Scientist: The target is an anti-sigma factor antagonist from Gammaproteobacteria: MNIEIETHNNYQVVKLYGEVDLSNSRSIKLDIIKLIKSKNNIIVDFTHLQYIDSSGMASLVEAFNEARENDTEFHIVGANGSPLQVLQLTRLNTVFNLADSVSAVSNNG

The starting binder is a nanobody: QVQLQESGGGLVQAGGSLRLSCTTSGFTSDFLIISWFRQAPGEEREFVGEIITVIDTTRYADSVKGRFTISRDNAKNTFYLQMNSLKTEDTAVYYCARARNGFYRPSRLDGYDPWGQGTQVTVSS

Predicted complex (target, then binder):
Amino acid sequence: MNIEIETHNNYQVVKLYGEVDLSNSRSIKLDIIKLIKSKNNIIVDFTHLQYIDSSGMASLVEAFNEARENDTEFHIVGANGSPLQVLQLTRLNTVFNLADSVSAVSNNG
Amino acid sequence: QVQLQESGGGLVQAGGSLRLSCTTSGFTSDFLIISWFRQAPGEEREFVGEIITVIDTTRYADSVKGRFTISRDNAKNTFYLQMNSLKTEDTAVYYCARARNGFYRPSRLDGYDPWGQGTQVTVSS
Repeated sequence: MNIEIETHNNYQVVKLYGEVDLSNSRSIKLDIIKLIKSKNNIIVDFTHLQYIDSSGMASLVEAFNEARENDTEFHIVGANGSPLQVLQLTRLNTVFNLADSVSAVSNNG
Repeated sequence: QVQLQESGGGLVQAGGSLRLSCTTSGFTSDFLIISWFRQAPGEEREFVGEIITVIDTTRYADSVKGRFTISRDNAKNTFYLQMNSLKTEDTAVYYCARARNGFYRPSRLDGYDPWGQGTQVTVSS
């Protein structure tokens, strides 16, 4: 399992581990969208994410669009290494709210 | 200073069309969500639609879906709201606004800065 979900204050924290690619990106997206449709605010935690490709990023963009449709918050925390570089190269770092940690989001909320 | 200016409002008969413009100044290429709002007399500002430029997507309120279209012309630093099949209930002051950064709920009005000064659209029967 590349994913763990936990509640932190008013947020559902979706922790990603290892690699996100075509083999699992759809399943991860559907889990996040289910939470969004229940009106949950989302934090996607990249802290332990080692790799993400274009299919993974597209799935997160689809989840982000779903959050906008449902008027809920969507954050990414803990981005580092290769995943951070992909966010920066695609300029998705200007679209997603990137923070250092879950506490950085919840303390400012 | 970052500024937005709407233009193109006016009086139009029901069923008609108008195109509003939102011209930007001082913007960097990385502020990336432009939204249109409208405000009828005595009402709160309501969301009309948005464009998210990095991912090239648009989204619309249900009341305008299929009738309104957001587009842009990067050479002119201008966003457009094309309004077709106008109804009398579309009468309002229309505003464009920039999201403060890459994250705010669409309905959260204090998540936008700057706002344009507004342009009046009046749809007569």

How does it sit on the target?

Colleague: Every structure and binding outcome here is computed, and none is measured. Numbering runs sequentially along each chain, without an antibody scheme.

The nanobody's CDR2 loop lays Ile52 and Ile55 against target Phe64, and Val54 against target Arg91 and Val95. Binder Glu50 and Arg59 form salt bridges with Arg68 and Glu69, respectively, on a target helix. CDR3 meets that arginine and the adjoining target loop, Asp71 to Glu73, while Leu32 in CDR1 rests on target Thr94.

Scientist: Does binding survive E50K intact?

Colleague: No, it is predicted to weaken sharply, and the starting design stays as our reference. Binder Glu50 pairs with target Arg68, whereas lysine would bring like charges together. Repulsion is a likely cause, though the candidate has no reliable pose to inspect.

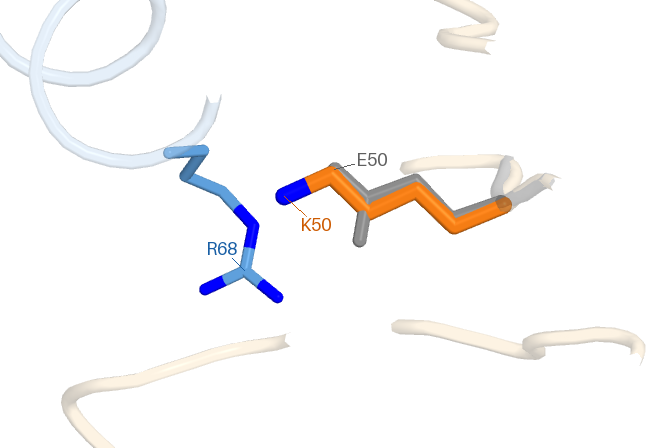
E50K laid onto the earlier design's pose, with the old side chain in gray, the new one in orange and target Arg68 in blue. Each close-up shows one of several predicted models, with close polar atoms joined by dashes; some don't hold up in repeat predictions, and the text doesn't count them.

Scientist: Verdict on L32F/S107M?

Colleague: Strongly detrimental in the prediction, with no dependable placement on the target. Phenylalanine may be too bulky where Leu32 meets target Thr94, and methionine cannot reproduce the hydroxyl hydrogen bond from CDR3's Ser107 to target Asp71. Either substitution, or both, could be responsible.

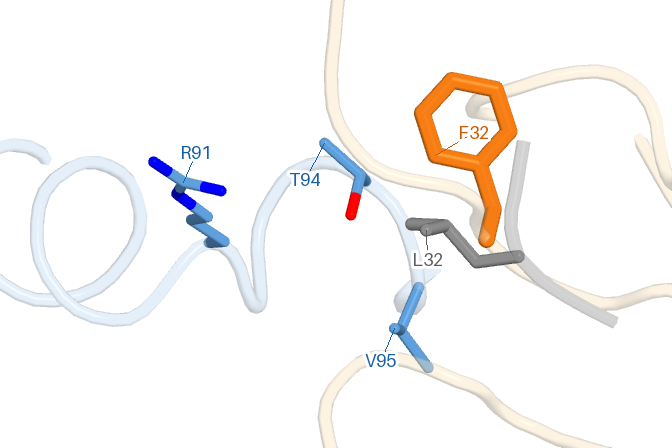
L32F with target Arg91, Thr94 and Val95.

Scientist: Would the V54D/N101Q candidate bind better or worse than the reference?

Colleague: Far worse, by prediction, and its pose is uncertain. Aspartate puts a charge where Val54 lies against target Arg91 and Val95, and shedding water there may cost more than the arginine repays. Asn101 in CDR3 has no consistent contact, but its substitution could contribute too.

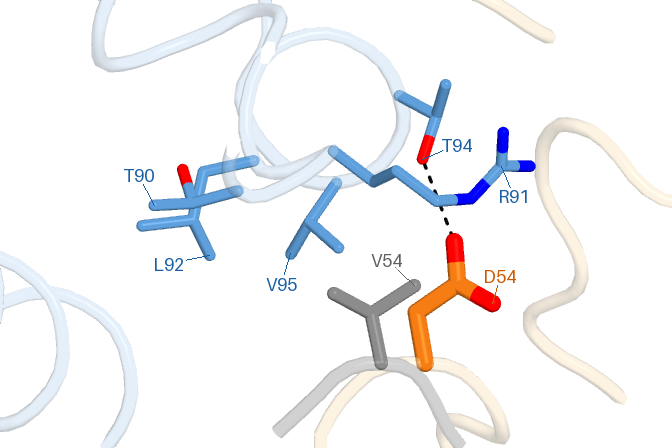
V54D with target Thr90, Arg91, Leu92, Thr94 and Val95.

Scientist: Does binding survive R105P intact?

Colleague: Yes, and it is predicted to improve, so this becomes the reference. In CDR3, proline covers the same target residues as arginine: Asp71, Thr72 and Glu73. Nearby, binder Gly102 gains a backbone-to-backbone hydrogen bond with target Val95. Proline restricts backbone rotation, so it may hold CDR3 in a shape that fits.

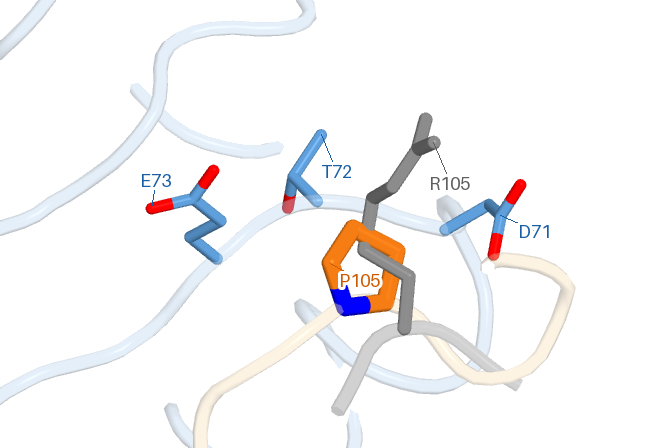
R105P with target Asp71, Thr72 and Glu73.

Scientist: Verdict on G102P?

Colleague: Detrimental, as modelled. Proline keeps the backbone hydrogen bond to target Arg68 and touches target Val95, but the backbone bond with that valine disappears, as does binder Ile52's contact with it. Proline has no amide hydrogen to donate and little of glycine's flexibility, either of which may explain the loss.

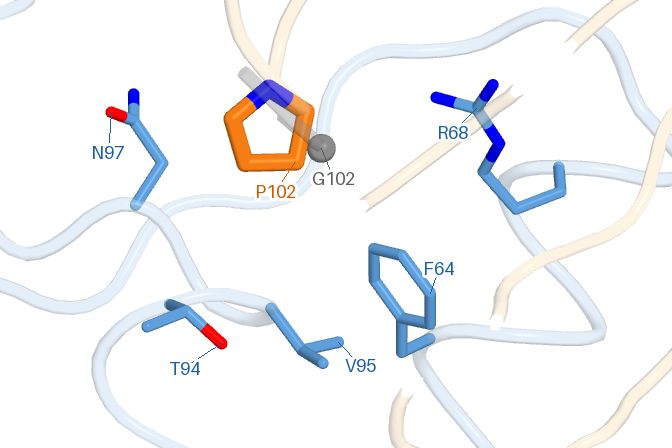
G102P with target Phe64, Arg68, Thr94, Val95 and Asn97.

Scientist: Would F31S bind better or worse than the reference?

Colleague: Better, according to the prediction. Phe31 in CDR1 has no stable partner on the target, while serine sits against target Thr94 and hydrogen-bonds to it. A small hydroxyl group seems to suit the threonine better than a large ring does. The reference now carries F31S/R105P.

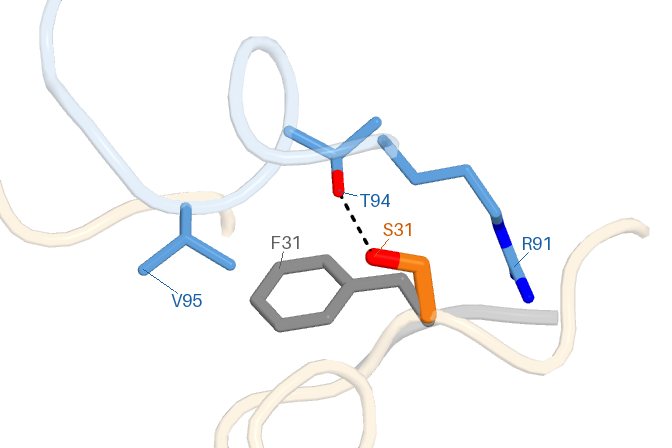
F31S with target Arg91, Thr94 and Val95.

Scientist: Does binding hold up under P105F?

Colleague: No, predicted binding falls steeply. Phenylalanine still lies along target Asp71, Thr72 and Glu73, but binder Gly102 loses its backbone bond to target Val95, and binder Phe103 leaves target His75 and Asn97. This suggests that position 105 influences how its neighbours in the loop sit.

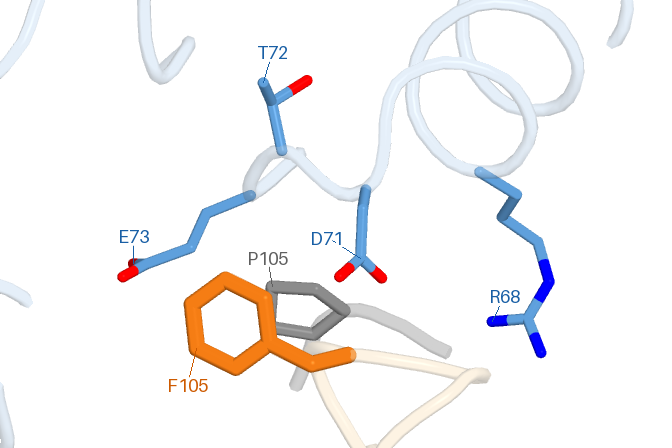
P105F with target Arg68, Asp71, Thr72 and Glu73.

Scientist: Verdict on R59Y?

Colleague: Predicted to be detrimental. Arg59 in CDR2 hydrogen-bonds to the side chain and backbone of target Asn65 and pairs with target Glu69. Tyrosine rests against target Arg68 and Glu69 without those bonds, and framework Lys65 on the binder also loses its salt bridge to that glutamate. Surface contact apparently cannot replace this polar network.

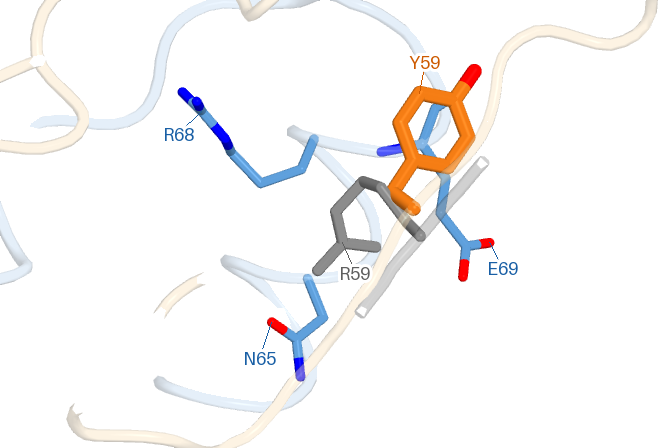
R59Y with target Asn65, Arg68 and Glu69.

Scientist: Would R59D bind better or worse than the reference?

Colleague: Worse, as computed. Aspartate removes a positive charge beside target Arg68, but places a negative one beside target Glu69. The hydrogen bonds to target Asn65 go, along with the salt bridges from binder positions 59 and 65. Arginine's bonds seem to outweigh the cost of its positive neighbour.

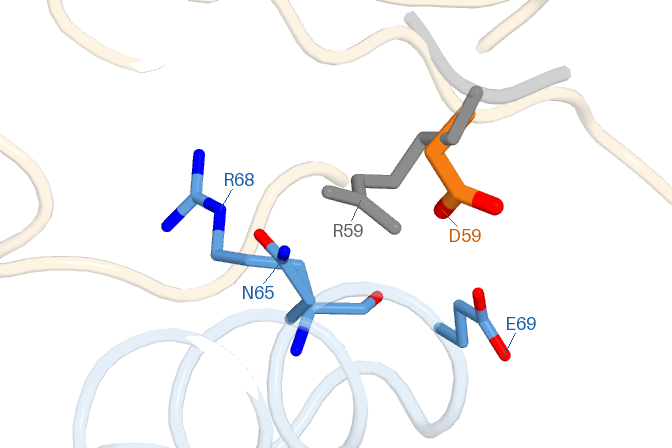
R59D with target Asn65, Arg68 and Glu69.

Scientist: Does binding survive I55Q intact?

Colleague: No, it is expected to weaken greatly. Ile55 in CDR2 nestles against Val61 and Phe64 on the target helix. Glutamine only grazes that area, and binder Val54 loses contact with target Arg91. A flexible polar amide is probably a poor cover for this hydrophobic patch.

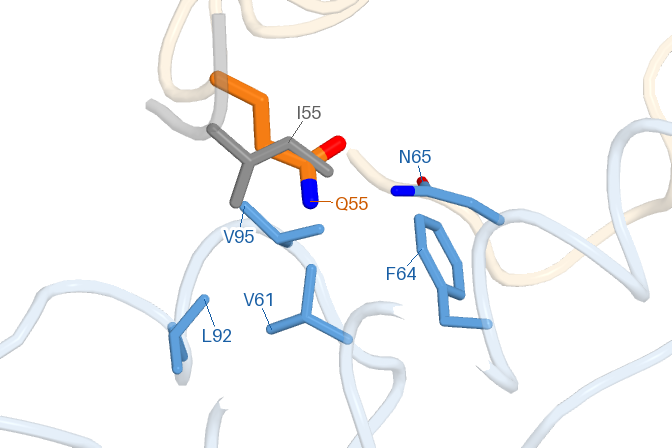
I55Q with target Val61, Phe64, Asn65, Leu92 and Val95.

Scientist: Verdict on P106Q?

Colleague: Heavily detrimental in the model. Pro106 in CDR3 lies against target Arg68 and Asp71, while glutamine keeps only the aspartate, adding a backbone hydrogen bond. Binder Phe103 shifts from target His75 to target Phe64, Arg68 and Val95. Meanwhile binder Arg59 loses its salt bridge and binder Gly102 its bond to target Val95. The loop seems to settle into a less favourable arrangement.

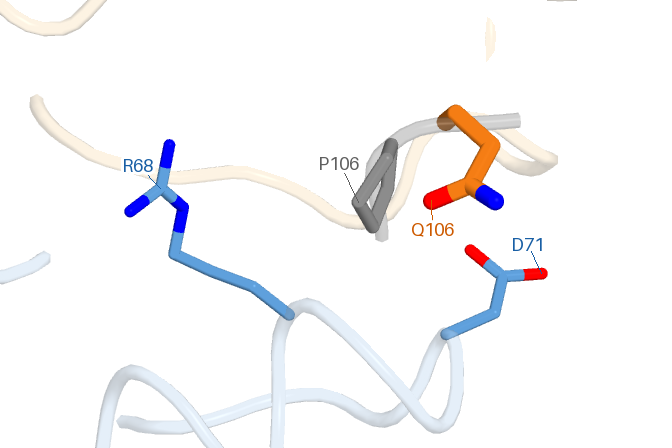
P106Q with target Arg68 and Asp71.

Scientist: Would P106W bind better or worse than the reference?

Colleague: Much worse, by prediction. Tryptophan retains proline's contacts with target Arg68 and Asp71 and adds a backbone hydrogen bond to the latter, so the contacts don't explain the drop. Losing proline's backbone restraint is one possibility.

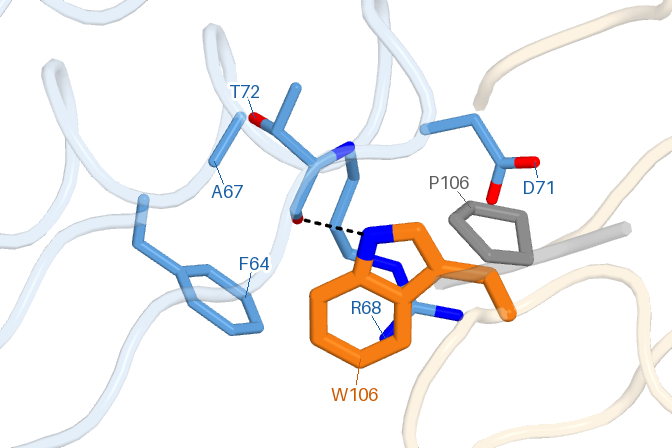
P106W with target Phe64, Ala67, Arg68, Asp71 and Thr72.

Scientist: Does binding survive E50K on the current reference?

Colleague: No, it again weakens drastically in the prediction, leaving no trustworthy pose. Binder Glu50 still pairs with target Arg68 in the reference, and F31S/R105P apparently cannot compensate for reversing its charge.

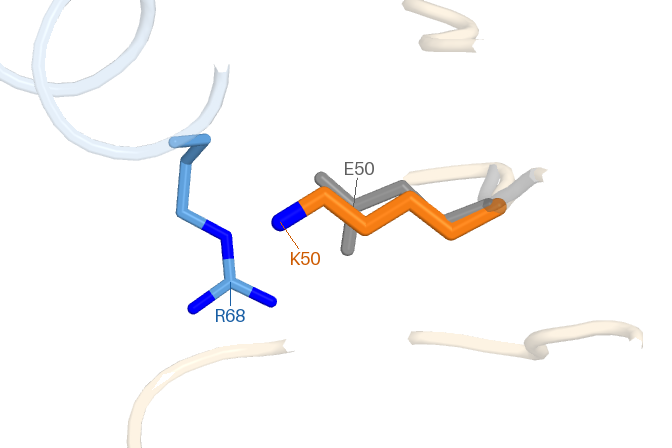
E50K laid onto the earlier design's pose, with target Arg68.

Scientist: Verdict on P106N?

Colleague: Severely detrimental, as computed. Asparagine makes backbone and side-chain hydrogen bonds with target Asp71, but gives up proline's close fit against target Arg68 and Asp71. Binder Arg59 also loses its salt bridge to target Glu69. Proline's shape appears to matter more here than added hydrogen bonds.

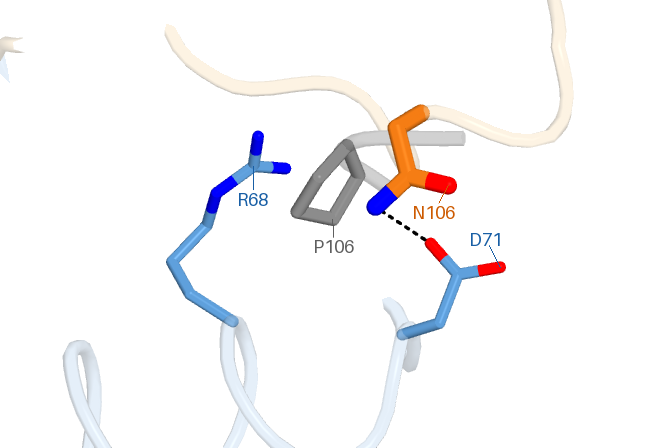
P106N with target Arg68 and Asp71.

Scientist: Would P105M bind better or worse than the reference?

Colleague: Worse, the model suggests. Methionine covers target Asp71, Thr72 and Glu73 as proline does, yet Asp30 in CDR1 loses a salt bridge to target Arg91. A more flexible CDR3 might alter how the whole nanobody sits, although the local contacts offer no explanation.

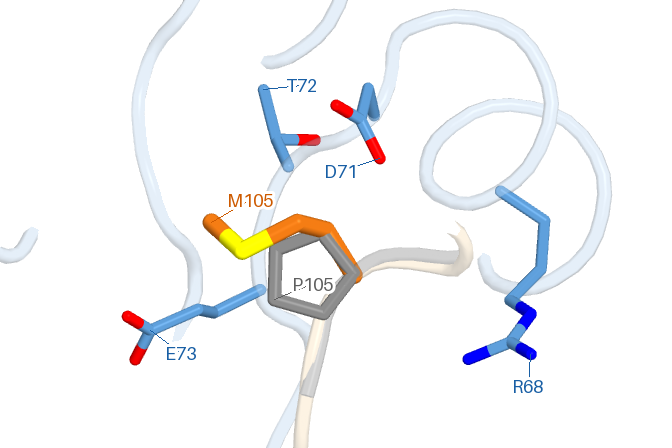
P105M with target Arg68, Asp71, Thr72 and Glu73.

Scientist: Does binding come through I33D/P106N intact?

Colleague: No, it is predicted to weaken. Ile33 in CDR1 only brushes target Arg68, and aspartate finds no lasting contact. Binder Asn106 trades proline's packing for a backbone hydrogen bond to target Asp71. Binder Ile55 and Phe103 gain contacts, but binder Ser31 and Gly102 lose their bonds to target Thr94 and Val95, respectively. The drop is smaller than with P106N alone, so I33D may soften it indirectly.

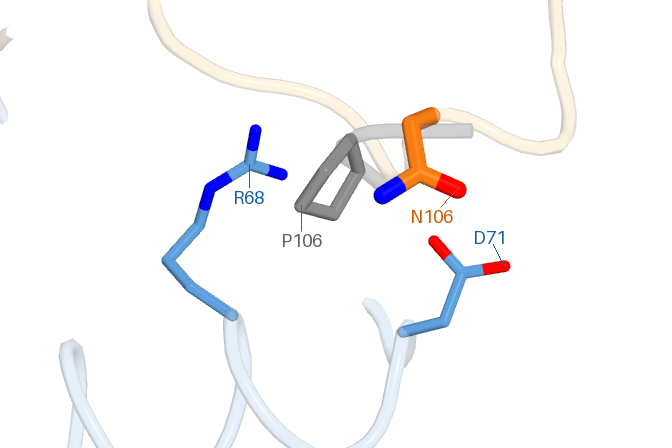
P106N with target Arg68 and Asp71.

Scientist: Verdict on P105N?

Colleague: Strongly detrimental in the prediction. Asparagine fails to keep proline's hold on target Asp71, Thr72 and Glu73. Binder Arg59 switches its salt bridge from target Glu69 to target Asp71, and binder Lys65 also lets go of that glutamate. Binder Ser31 and Ile52 find new contacts, which suggests a shifted interface whose gains don't cover its losses.

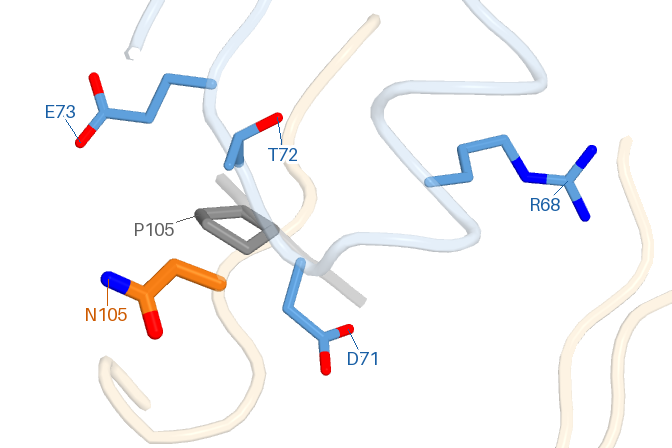
P105N with target Arg68, Asp71, Thr72 and Glu73.

Scientist: Would V54L/F103G bind better or worse than the reference?

Colleague: Better, as predicted, and both substitutions are kept. In CDR2, the longer leucine retains valine's contacts with target Arg91 and Val95 and also reaches target Leu92. In CDR3, glycine gives up phenylalanine's contacts with target His75, Asn97 and Asn108, but bonds backbone to backbone with Phe74 on a target strand.

Binder Asn101 and Gly102 gain hydrogen bonds to target Asn97 and Arg68, respectively, while binder Ser31 loses its packing against target Thr94 but keeps the hydrogen bond. Framework Asp62 no longer sits near the like charge of target Glu69. Fuller hydrophobic contact and a closer backbone approach may both help, but their effects can't be separated.

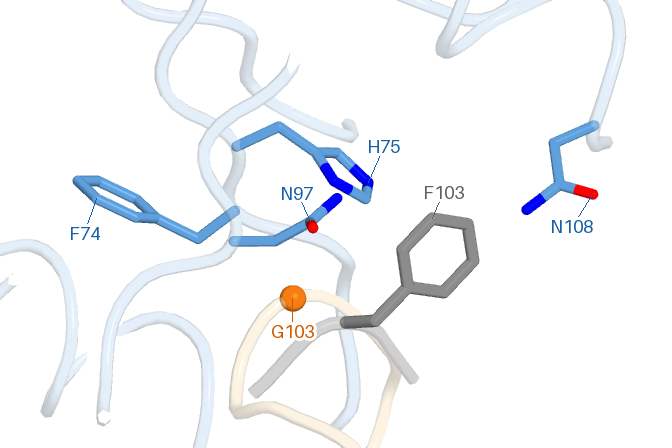
F103G with target Phe74, His75, Asn97 and Asn108.

Scientist: Which design comes out best overall?

Colleague: The one carrying F31S/V54L/F103G/R105P, which has a confidently modelled interface and is predicted to bind far better than the start: QVQLQESGGGLVQAGGSLRLSCTTSGFTSDSLIISWFRQAPGEEREFVGEIITLIDTTRYADSVKGRFTISRDNAKNTFYLQMNSLKTEDTAVYYCARARNGGYPPSRLDGYDPWGQGTQVTVSS

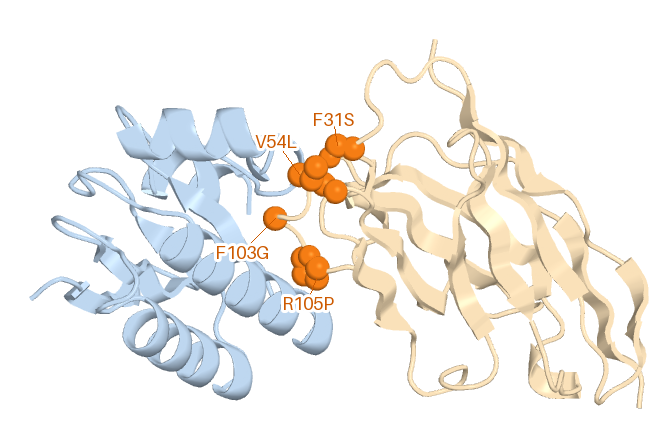
The whole final complex, with the target in pale blue, the binder in pale orange and the side chains that differ from the start as orange spheres.

Scientist: So what does this target want from a binder?

Colleague: The predictions favour matched charges along the target helix: binder Glu50 for target Arg68, and binder Arg59 for target Glu69, with a hydrogen bond to target Asn65. Beside these, they favour aliphatic side chains at binder positions 52, 54 and 55, covering target Val61, Phe64, Leu92 and Val95. In CDR1, Asp30 pairs with target Arg91, and a small polar Ser31 suits target Thr94.

In CDR3, backbone shape appears central. Prolines at 105 and 106 fit against the target loop, with binder Ser107 bonding to target Asp71. Glycines at binder positions 102 and 103 meet the backbones of target Val95 and Phe74, though Gly103 is only seen together with Leu54.

The predictions argue against reversing the charge at binder position 50 or 59, putting tyrosine at 59, introducing polar groups over the hydrophobic patch, or placing proline at 102. They also argue against replacing the proline at 105 or 106, even with a residue that keeps the same contacts or adds hydrogen bonds.